# Fitting a minibinder to FliW

A tyrosine sits in a loop near the amino terminus of flagellar assembly factor FliW, a protein from Bacillaceae. It marks one end of a broad site of strands, loops and short helices, which a 74-residue minibinder covers with one strand and three helices. All structures and effects on binding here are computed rather than measured, and may be mistaken.

Target sequence: MVIQTKYHGEMNLDEKEVLHFPSGIPGFLEEKKFVLVPLDHNSPFVILQSIRSADLGFVVVNPFDFTQEYEFKLSDGEKERLQIEDNFSISVYTILTLKEPFEESTVNLQGPIIINENKKLAKQIILSDSTYTTKHKLFIEKTAK

Starting binder: SLRIRPELSLKEGVGATREFLALSIEERRERMRAALRRLAEILRAASEDGDAGVREPRETAERNDEAALDYPSQ

This is the structural model for those sequences.
């Protein structure tokens, strides 16, 4: 299939790569289909690109690339909704909010996106019982003299 | 229930090449900083504020609305 993207222009995608968000994404409940497009071939940042809306995407990143202490439980209800059968079929992403200056950019650790790679089912879950913030700073600025 | 841990995410995938996974956490952060700087430079020509969102759950919906690329501003 062919889609339009802001940063990569026209792209030809395998329909098997489409991720299905049956619940949409909070704030964008009508957006049910996305695809992950790398920002570039050497970037850890990925664009979660809407299939329906060519002008809608999110910058996402694997939270384990910048914090080794992030962990949480996926409830049995969410596991069932995502049809998860084993834990190696799971991918995790967090949505980046880009700030100015870019060093102030944050990720939402309270709202990870969980993907069942076998079923191509995904959901942004909310870790409401956790101490994780929706505004976790991606970088810690060192104070220079 | 299923516990999601860093070890579950140490596999190749989109944005996670074998070479990237071999980097230390600090090296990954340096790579991420450079990549994000380039993205921010591209987006500086972007535009208007956008503060339009439907809330439920409110805080995450507000973060997603703020994070959306090319989301029309009001």

Each mutant is compared with the template, the best design so far. Replacements are always in the binder, and its contact partners belong to FliW.

## The strand and its neighboring loop

The first mutant has tyrosine in place of Pro6, which touches FliW's Phe64 and Gln68, and valine in place of Ile25, which touches Asp65 and Phe66. If these replacements were made, binding would probably be little altered. Tyrosine keeps the proline's partners and the shorter valine loses its own, apparently at little net cost. The template stays.

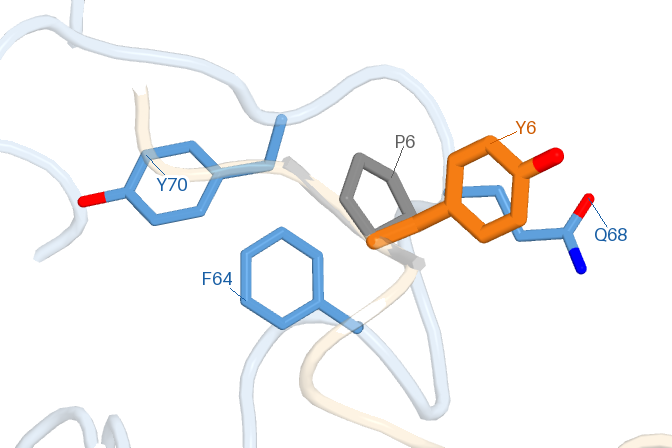
Tyrosine in place of Pro6 near Phe64, Gln68 and Tyr70, with the old side chain gray, the new one orange and target residues blue. These views use one predicted model apiece and draw its polar contacts as dashes; the description keeps to bonds found in a majority of the models.

Next come leucine in place of Ile4, proline in place of Asp65 and methionine in place of Leu69. Ile4 pairs with the backbone of FliW's Phe72 amid hydrophobic side chains, the binder's Asp65 grazes Phe28, and Leu69 pairs with Gly57. If you make these replacements, predicted binding stays about level. The binder shifts and Met69 finds no steady partner, but Leu4 preserves the strand pairing.

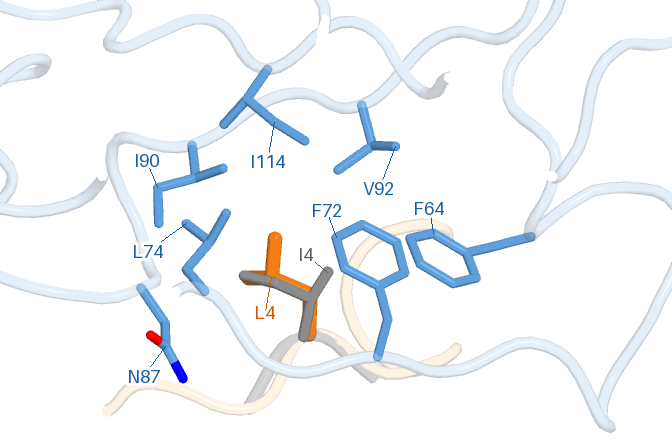
Leucine in place of Ile4, among target residues including Phe64, Phe72, Leu74 and Ile90.

Lys11 hydrogen-bonds to the backbone of FliW's Ile90. If leucine in place of Lys11 is introduced, with threonine in place of Leu69, the predicted verdict is no real change. Leu11 meets Phe88, while Thr69 gives up the Gly57 pairing, which again seems dispensable. Neither is kept.

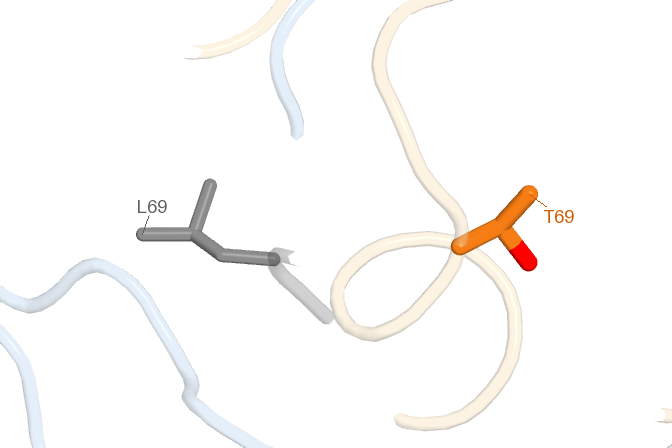
Threonine in place of Leu69, with the old binder laid onto the new pose and no target residue close enough to draw.

Another mutant has only arginine in place of Lys11, the donor to Ile90. With this replacement, binding would probably be greatly improved, and the mutant becomes the template. Arg11 itself has no steady contact, but the binder shifts, bringing its Thr60 against FliW's Phe28 and Phe58 and its Ala61 against Thr97. The benefit may lie in this reseating, since the arginine's own contacts do not explain it.

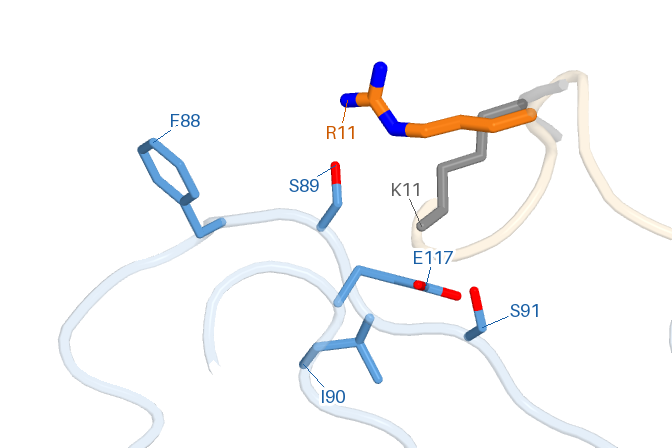
Arginine in place of Lys11, near target Phe88, Ser89, Ile90, Ser91 and Glu117.

## The third helix and the long loop

Now take alanine in place of Glu12, phenylalanine in place of Pro57 and arginine in place of Pro72. Glu12 has no steady partner, Pro57 brushes FliW's Lys6, Tyr7 and Val59, and Pro72 brushes Ile126. If you make all three, predicted binding goes up, and they enter the template. Phe57 nestles among Tyr7, Ile47, Gly57, Phe58 and Val59, while Arg72 hydrogen-bonds to Gln110. Filling a hydrophobic pocket is a plausible cause, though the three share the credit.

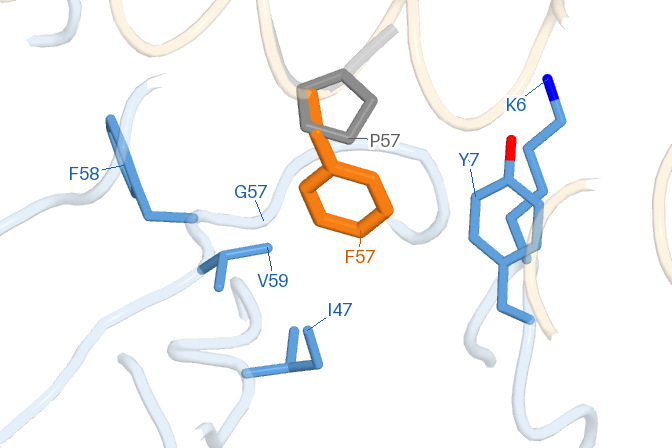
Phenylalanine in place of Pro57, beside target Lys6, Tyr7, Ile47, Gly57, Phe58 and Val59.

Pro6 still touches FliW's Phe64 and Gln68, and Leu8 touches Asn87 and Phe88. If glutamate in place of Pro6 and alanine in place of Leu8 are introduced, the predicted verdict is improvement, and both are carried forward. Each makes fewer contacts than its predecessor, but Arg11 gains a hydrogen bond to the Phe64 backbone. Removing a rigid proline and a bulky leucine may let the loop settle.

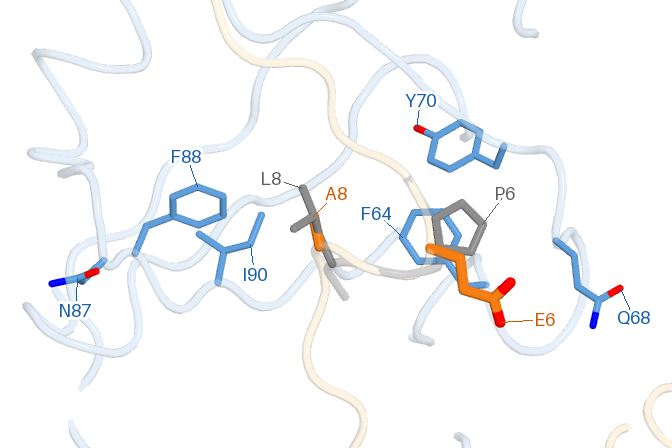
Glutamate in place of Pro6 and alanine in place of Leu8, near target Phe64, Gln68, Phe88 and Ile90.

Arg5 forms a salt bridge with FliW's Glu71, and Phe20 rests against Asp65. With asparagine in place of Arg5 and leucine in place of Phe20, binding would probably be compromised. Leucine keeps its contact, but neutral asparagine cannot keep the bridge, a likely cost. The binder's Ser9 also lets go of Val92.

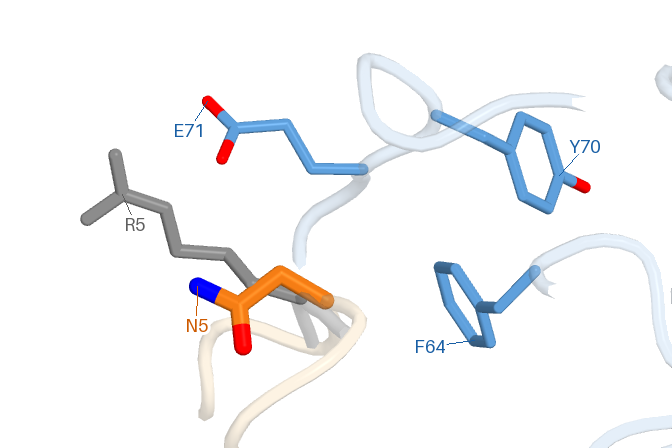
Asparagine in place of Arg5, near target Phe64, Tyr70 and Glu71.

Consider isoleucine in place of Glu6, threonine in place of Gly53 and tyrosine in place of Phe57. The old residues respectively touch FliW's Phe64, skim Tyr7 and fill the pocket. If you make these replacements, predicted binding goes down. Ile6 adds Gln68 and Thr53 meets Tyr7, while Tyr57 hydrogen-bonds to His8 but leaves Tyr7. The hydroxyl may displace the ring, although the loss cannot be assigned to one replacement.

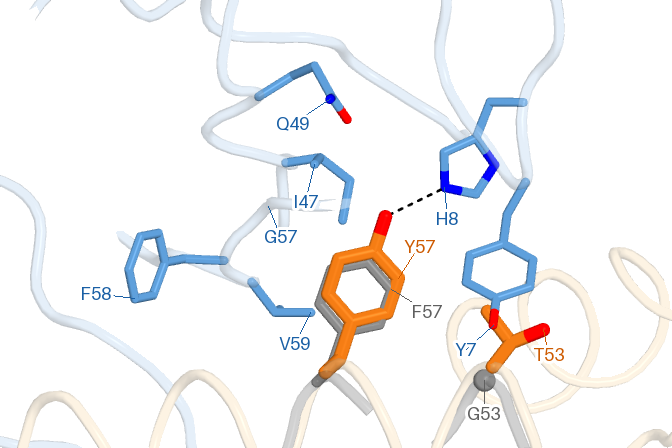
Tyrosine in place of Phe57 and threonine in place of Gly53, near target Tyr7, His8, Ile47 and Val59.

## The second helix and the flanking charges

Arg11 now holds FliW's Phe64 and forms a salt bridge with Asp65, Ile25 touches Phe66 and Gln68, and Arg33 lies against Phe102 and Phe139. If serine in place of Arg11, leucine in place of Ile25 and methionine in place of Arg33 are introduced, the predicted verdict is impairment. Leu25 keeps Phe66 and Met33 keeps both rings. Ser11 has no steady partner, making it the likeliest cause.

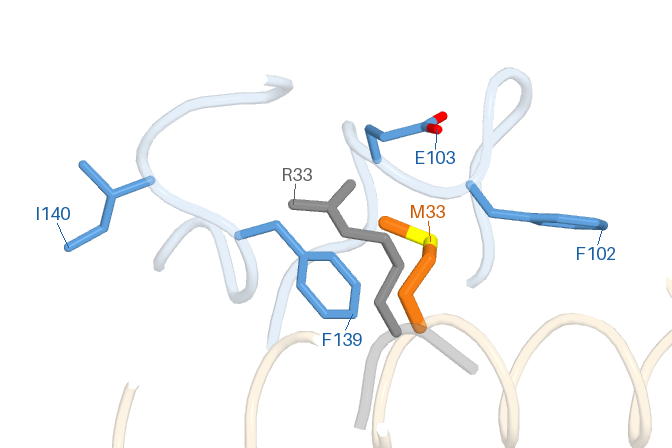
Methionine in place of Arg33, beside target Phe102, Glu103, Phe139 and Ile140.

Another mutant has histidine in place of Leu2, glutamate in place of Arg28 and lysine in place of Glu56. Leu2 pairs with the backbone of FliW's Leu74, Arg28 lies near Asp65, and Glu56 bonds to Lys6 and Tyr7. If these were made, binding would probably be severely compromised. The binder shifts, its strand comes unpaired, and Lys56 loses both bonds. Burying polar histidine is probably costly, and both charge reversals put like charges in the same neighborhood.

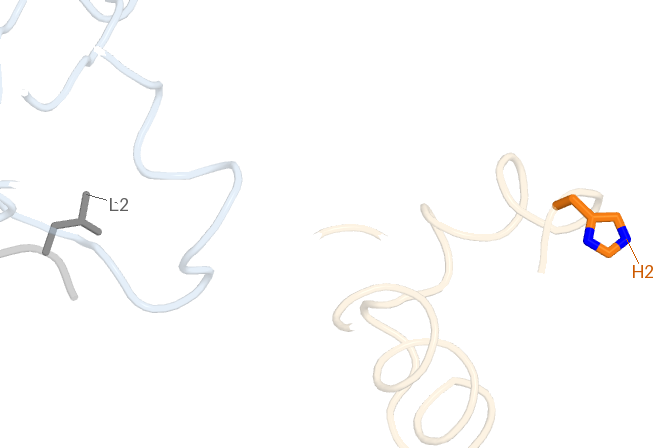
Histidine in place of Leu2, with the old binder laid onto the new pose and no target residue within drawing range.

Arg5 bridges to FliW's Glu71, Phe57 occupies the pocket, and Arg72 bonds to Gln110. If you put aspartate in place of Arg5, leucine in place of Phe57 and phenylalanine in place of Arg72, predicted binding falls sharply. Asp5 faces a like charge, Leu57 reaches only Tyr7 and Val59, and Phe72 trades the hydrogen bond for packing. Repulsion and an underfilled pocket plausibly add together.

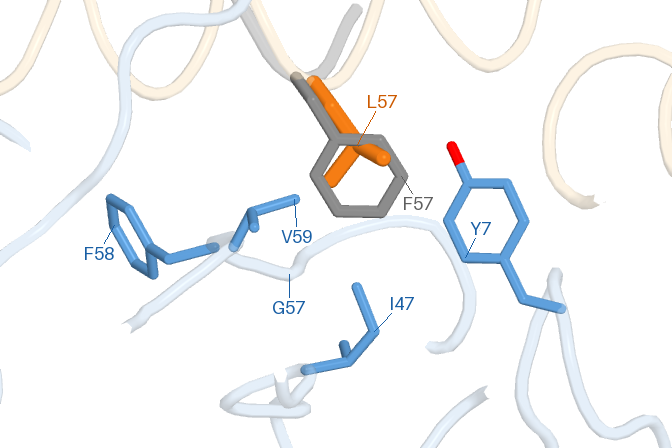
Leucine in place of Phe57, beside target Tyr7, Ile47, Gly57, Phe58 and Val59.

Ala12 lightly touches FliW's Tyr93, and Phe20 meets Asp65. If isoleucine in place of Ala12 and glutamate in place of Phe20 are introduced, the predicted verdict is weaker binding. Neither finds a steady partner, and Arg11 loses Phe64. Branched isoleucine may disturb the loop, or Asp65 may repel the glutamate.

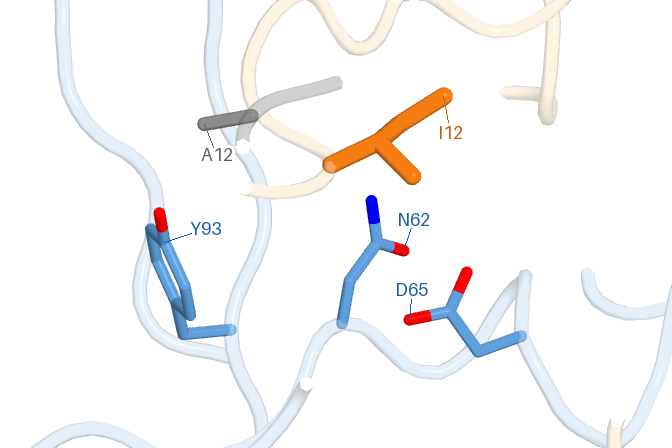
Isoleucine in place of Ala12, near target Asn62, Asp65 and Tyr93.

Next are aspartate in place of Arg11, leucine in place of Arg33 and glutamine in place of Thr60. The old residues engage FliW's Phe64 and Asp65, Phe102 and Phe139, and Phe28 and Phe58, respectively. With these replacements, binding would probably suffer. Leu33 keeps both rings and Gln60 bonds to the backbone of Asp55 and Gly57, but Asp11 is left unengaged. As with serine, the missing arginine is the likely cost.

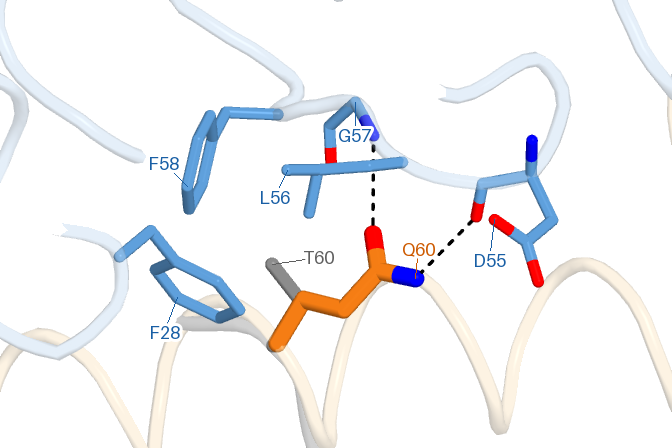
Glutamine in place of Thr60, near target Phe28, Asp55, Leu56, Gly57 and Phe58.

## Around the pocket and the loop

Ala52 only grazes FliW's Tyr7. If you put serine in place of Ala52, predicted binding stays put, and so does the template. Serine is equally peripheral, so its hydroxyl presumably matters little.

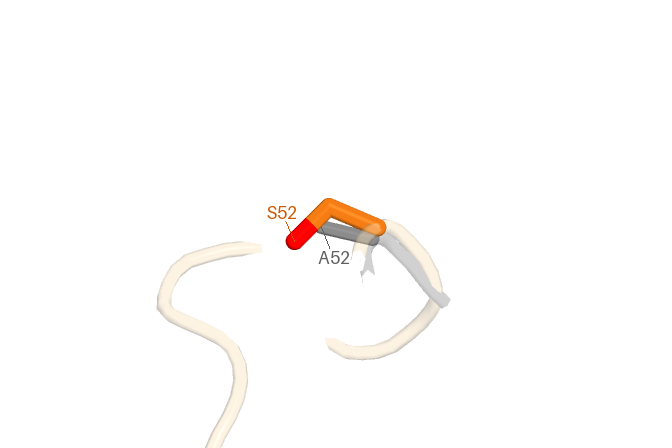
Serine in place of Ala52, with no target residue near enough to draw.

Ser9 touches FliW's Phe64 and Val92 and hydrogen-bonds to the Val92 backbone. If aspartate in place of Ser9 is introduced, the predicted verdict is impairment. Asp9 loses these contacts, and the binder's Leu10 loses its pairing with Ile90. This hydrophobic spot seems to accept a small hydroxyl more readily than a charge.

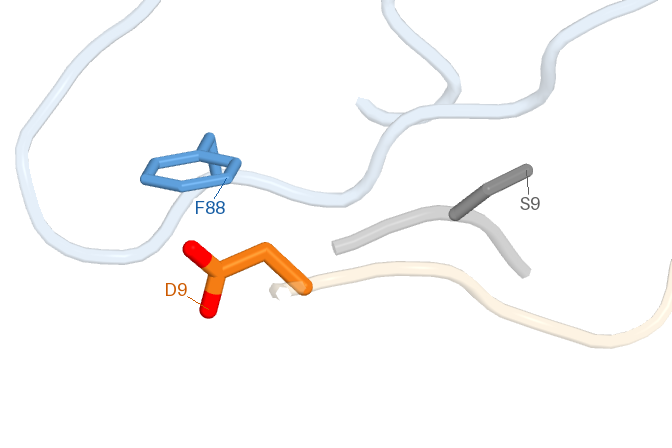
Aspartate in place of Ser9 near target Phe88, with the old binder laid onto the new pose.

Gly13 has no steady partner, whereas Phe57 spans the pocket. With arginine in place of Gly13 and valine in place of Phe57, binding would probably be reduced. Arg13 gains a salt bridge to FliW's Asp65, but valine, like leucine, reaches only Tyr7 and Val59. The new bridge apparently cannot offset the emptier pocket or the loss of a flexible glycine.

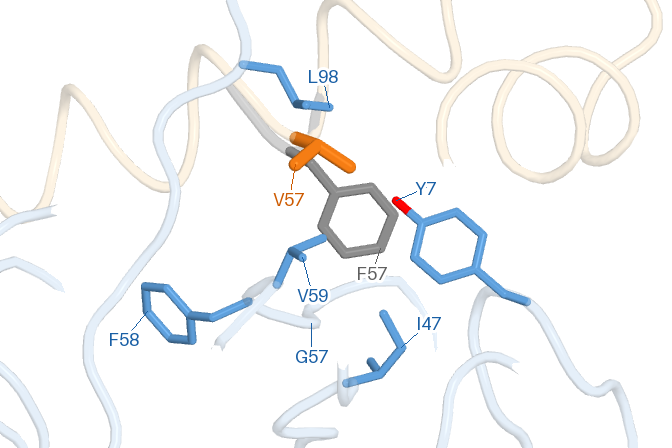
Valine in place of Phe57, near target Tyr7, Ile47, Phe58 and Val59.

Arg58 touches FliW's Leu98, and Tyr71 touches Ile126. If you put lysine in place of Arg58 and phenylalanine in place of Tyr71, predicted binding hardly moves, and neither is adopted. Lys58 turns to Lys99, while Phe71 keeps Ile126 and adds Pro26. Both retain much of the old chemistry, which may explain the tolerance.

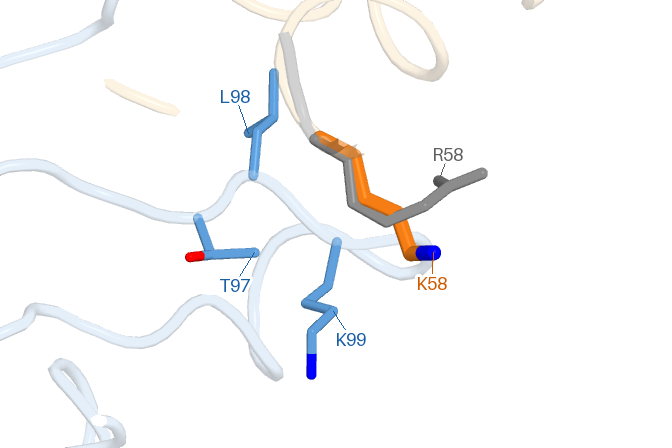
Lysine in place of Arg58, near target Thr97, Leu98 and Lys99.

Ala8 skims FliW's Phe88 and Ile90, Ala35 meets Pro44 and Phe45, and Arg58 meets Leu98. If arginine in place of Ala8, leucine in place of Ala35 and methionine in place of Arg58 are introduced, the predicted verdict is a loss. The larger residues at 8 and 35 gain no partners, Met58 keeps Leu98, and Arg11 releases Phe64. Crowding is possible, but the contacts identify no single cause.

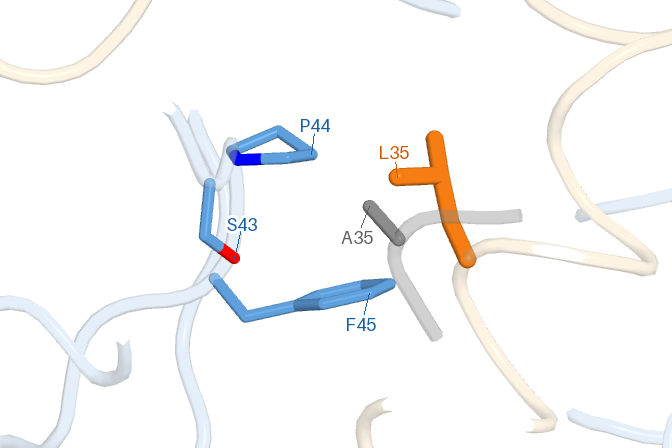
Leucine in place of Ala35, beside target Ser43, Pro44 and Phe45.

Phe57 touches FliW's Tyr7 and the strand residues lining the pocket. With tryptophan in place of Phe57 alone, binding would probably be compromised. The larger ring keeps the strand contacts but exchanges Tyr7 for Lys6. Tyrosine also lost Tyr7, suggesting that phenylalanine is the best fit among those tried.

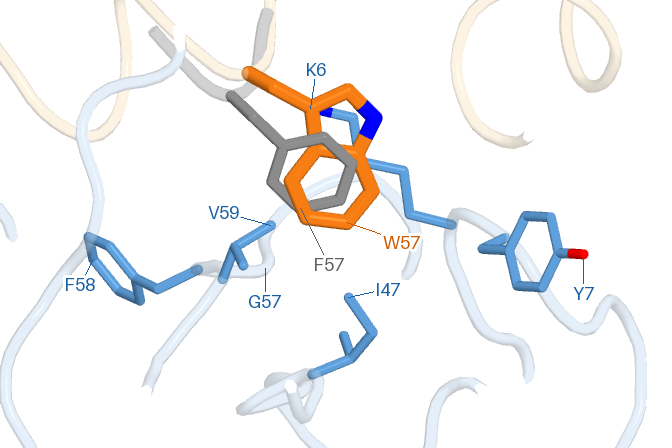
Tryptophan in place of Phe57, beside target Lys6, Tyr7, Ile47, Gly57, Phe58 and Val59.

## What FliW wants from a binder

The best design carries Glu6, Ala8, Arg11, Ala12, Phe57 and Arg72. It is predicted to bind far better than the starting binder, with a confidently modelled interface.

Final binder: SLRIREEASLRAGVGATREFLALSIEERRERMRAALRRLAEILRAASEDGDAGVREFRETAERNDEAALDYRSQ

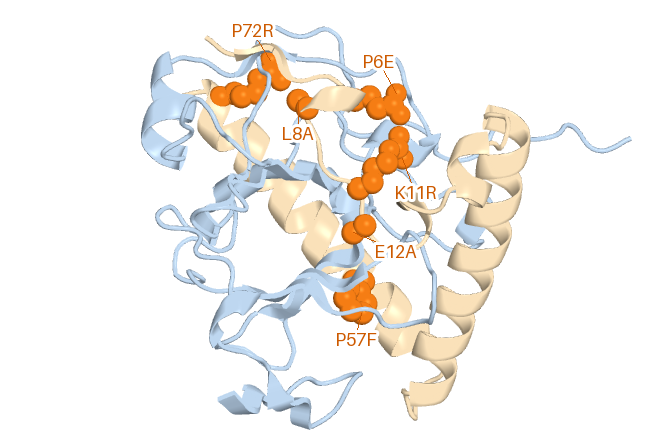
The final complex, with the target pale blue, the binder pale orange and side chains that differ from the start as orange spheres.

The predictions favor a strand whose hydrophobic residues at binder positions 2 and 4 pair with FliW's Leu74 and Phe72, with arginine at 5 facing Glu71. In the loop they favor serine at 9, arginine at 11 beside the target's Phe64 and Asp65, and small residues at 8 and 12. The second helix lays Met32 and Leu36 across FliW's Phe45 and Phe139, although these two were never varied. The third helix is best served by phenylalanine at 57, with glutamate at 56 facing Lys6 and arginine at 72 reaching Gln110.

The predictions disfavor acidic residues at 5, 9, 11 and 20, histidine at 2, lysine at 56, and smaller, larger or more polar substitutes for Phe57. Most of these were tried alongside other replacements, so the firmest lessons are those isolated singly: arginine over lysine at 11, serine over aspartate at 9, and phenylalanine over tryptophan at 57.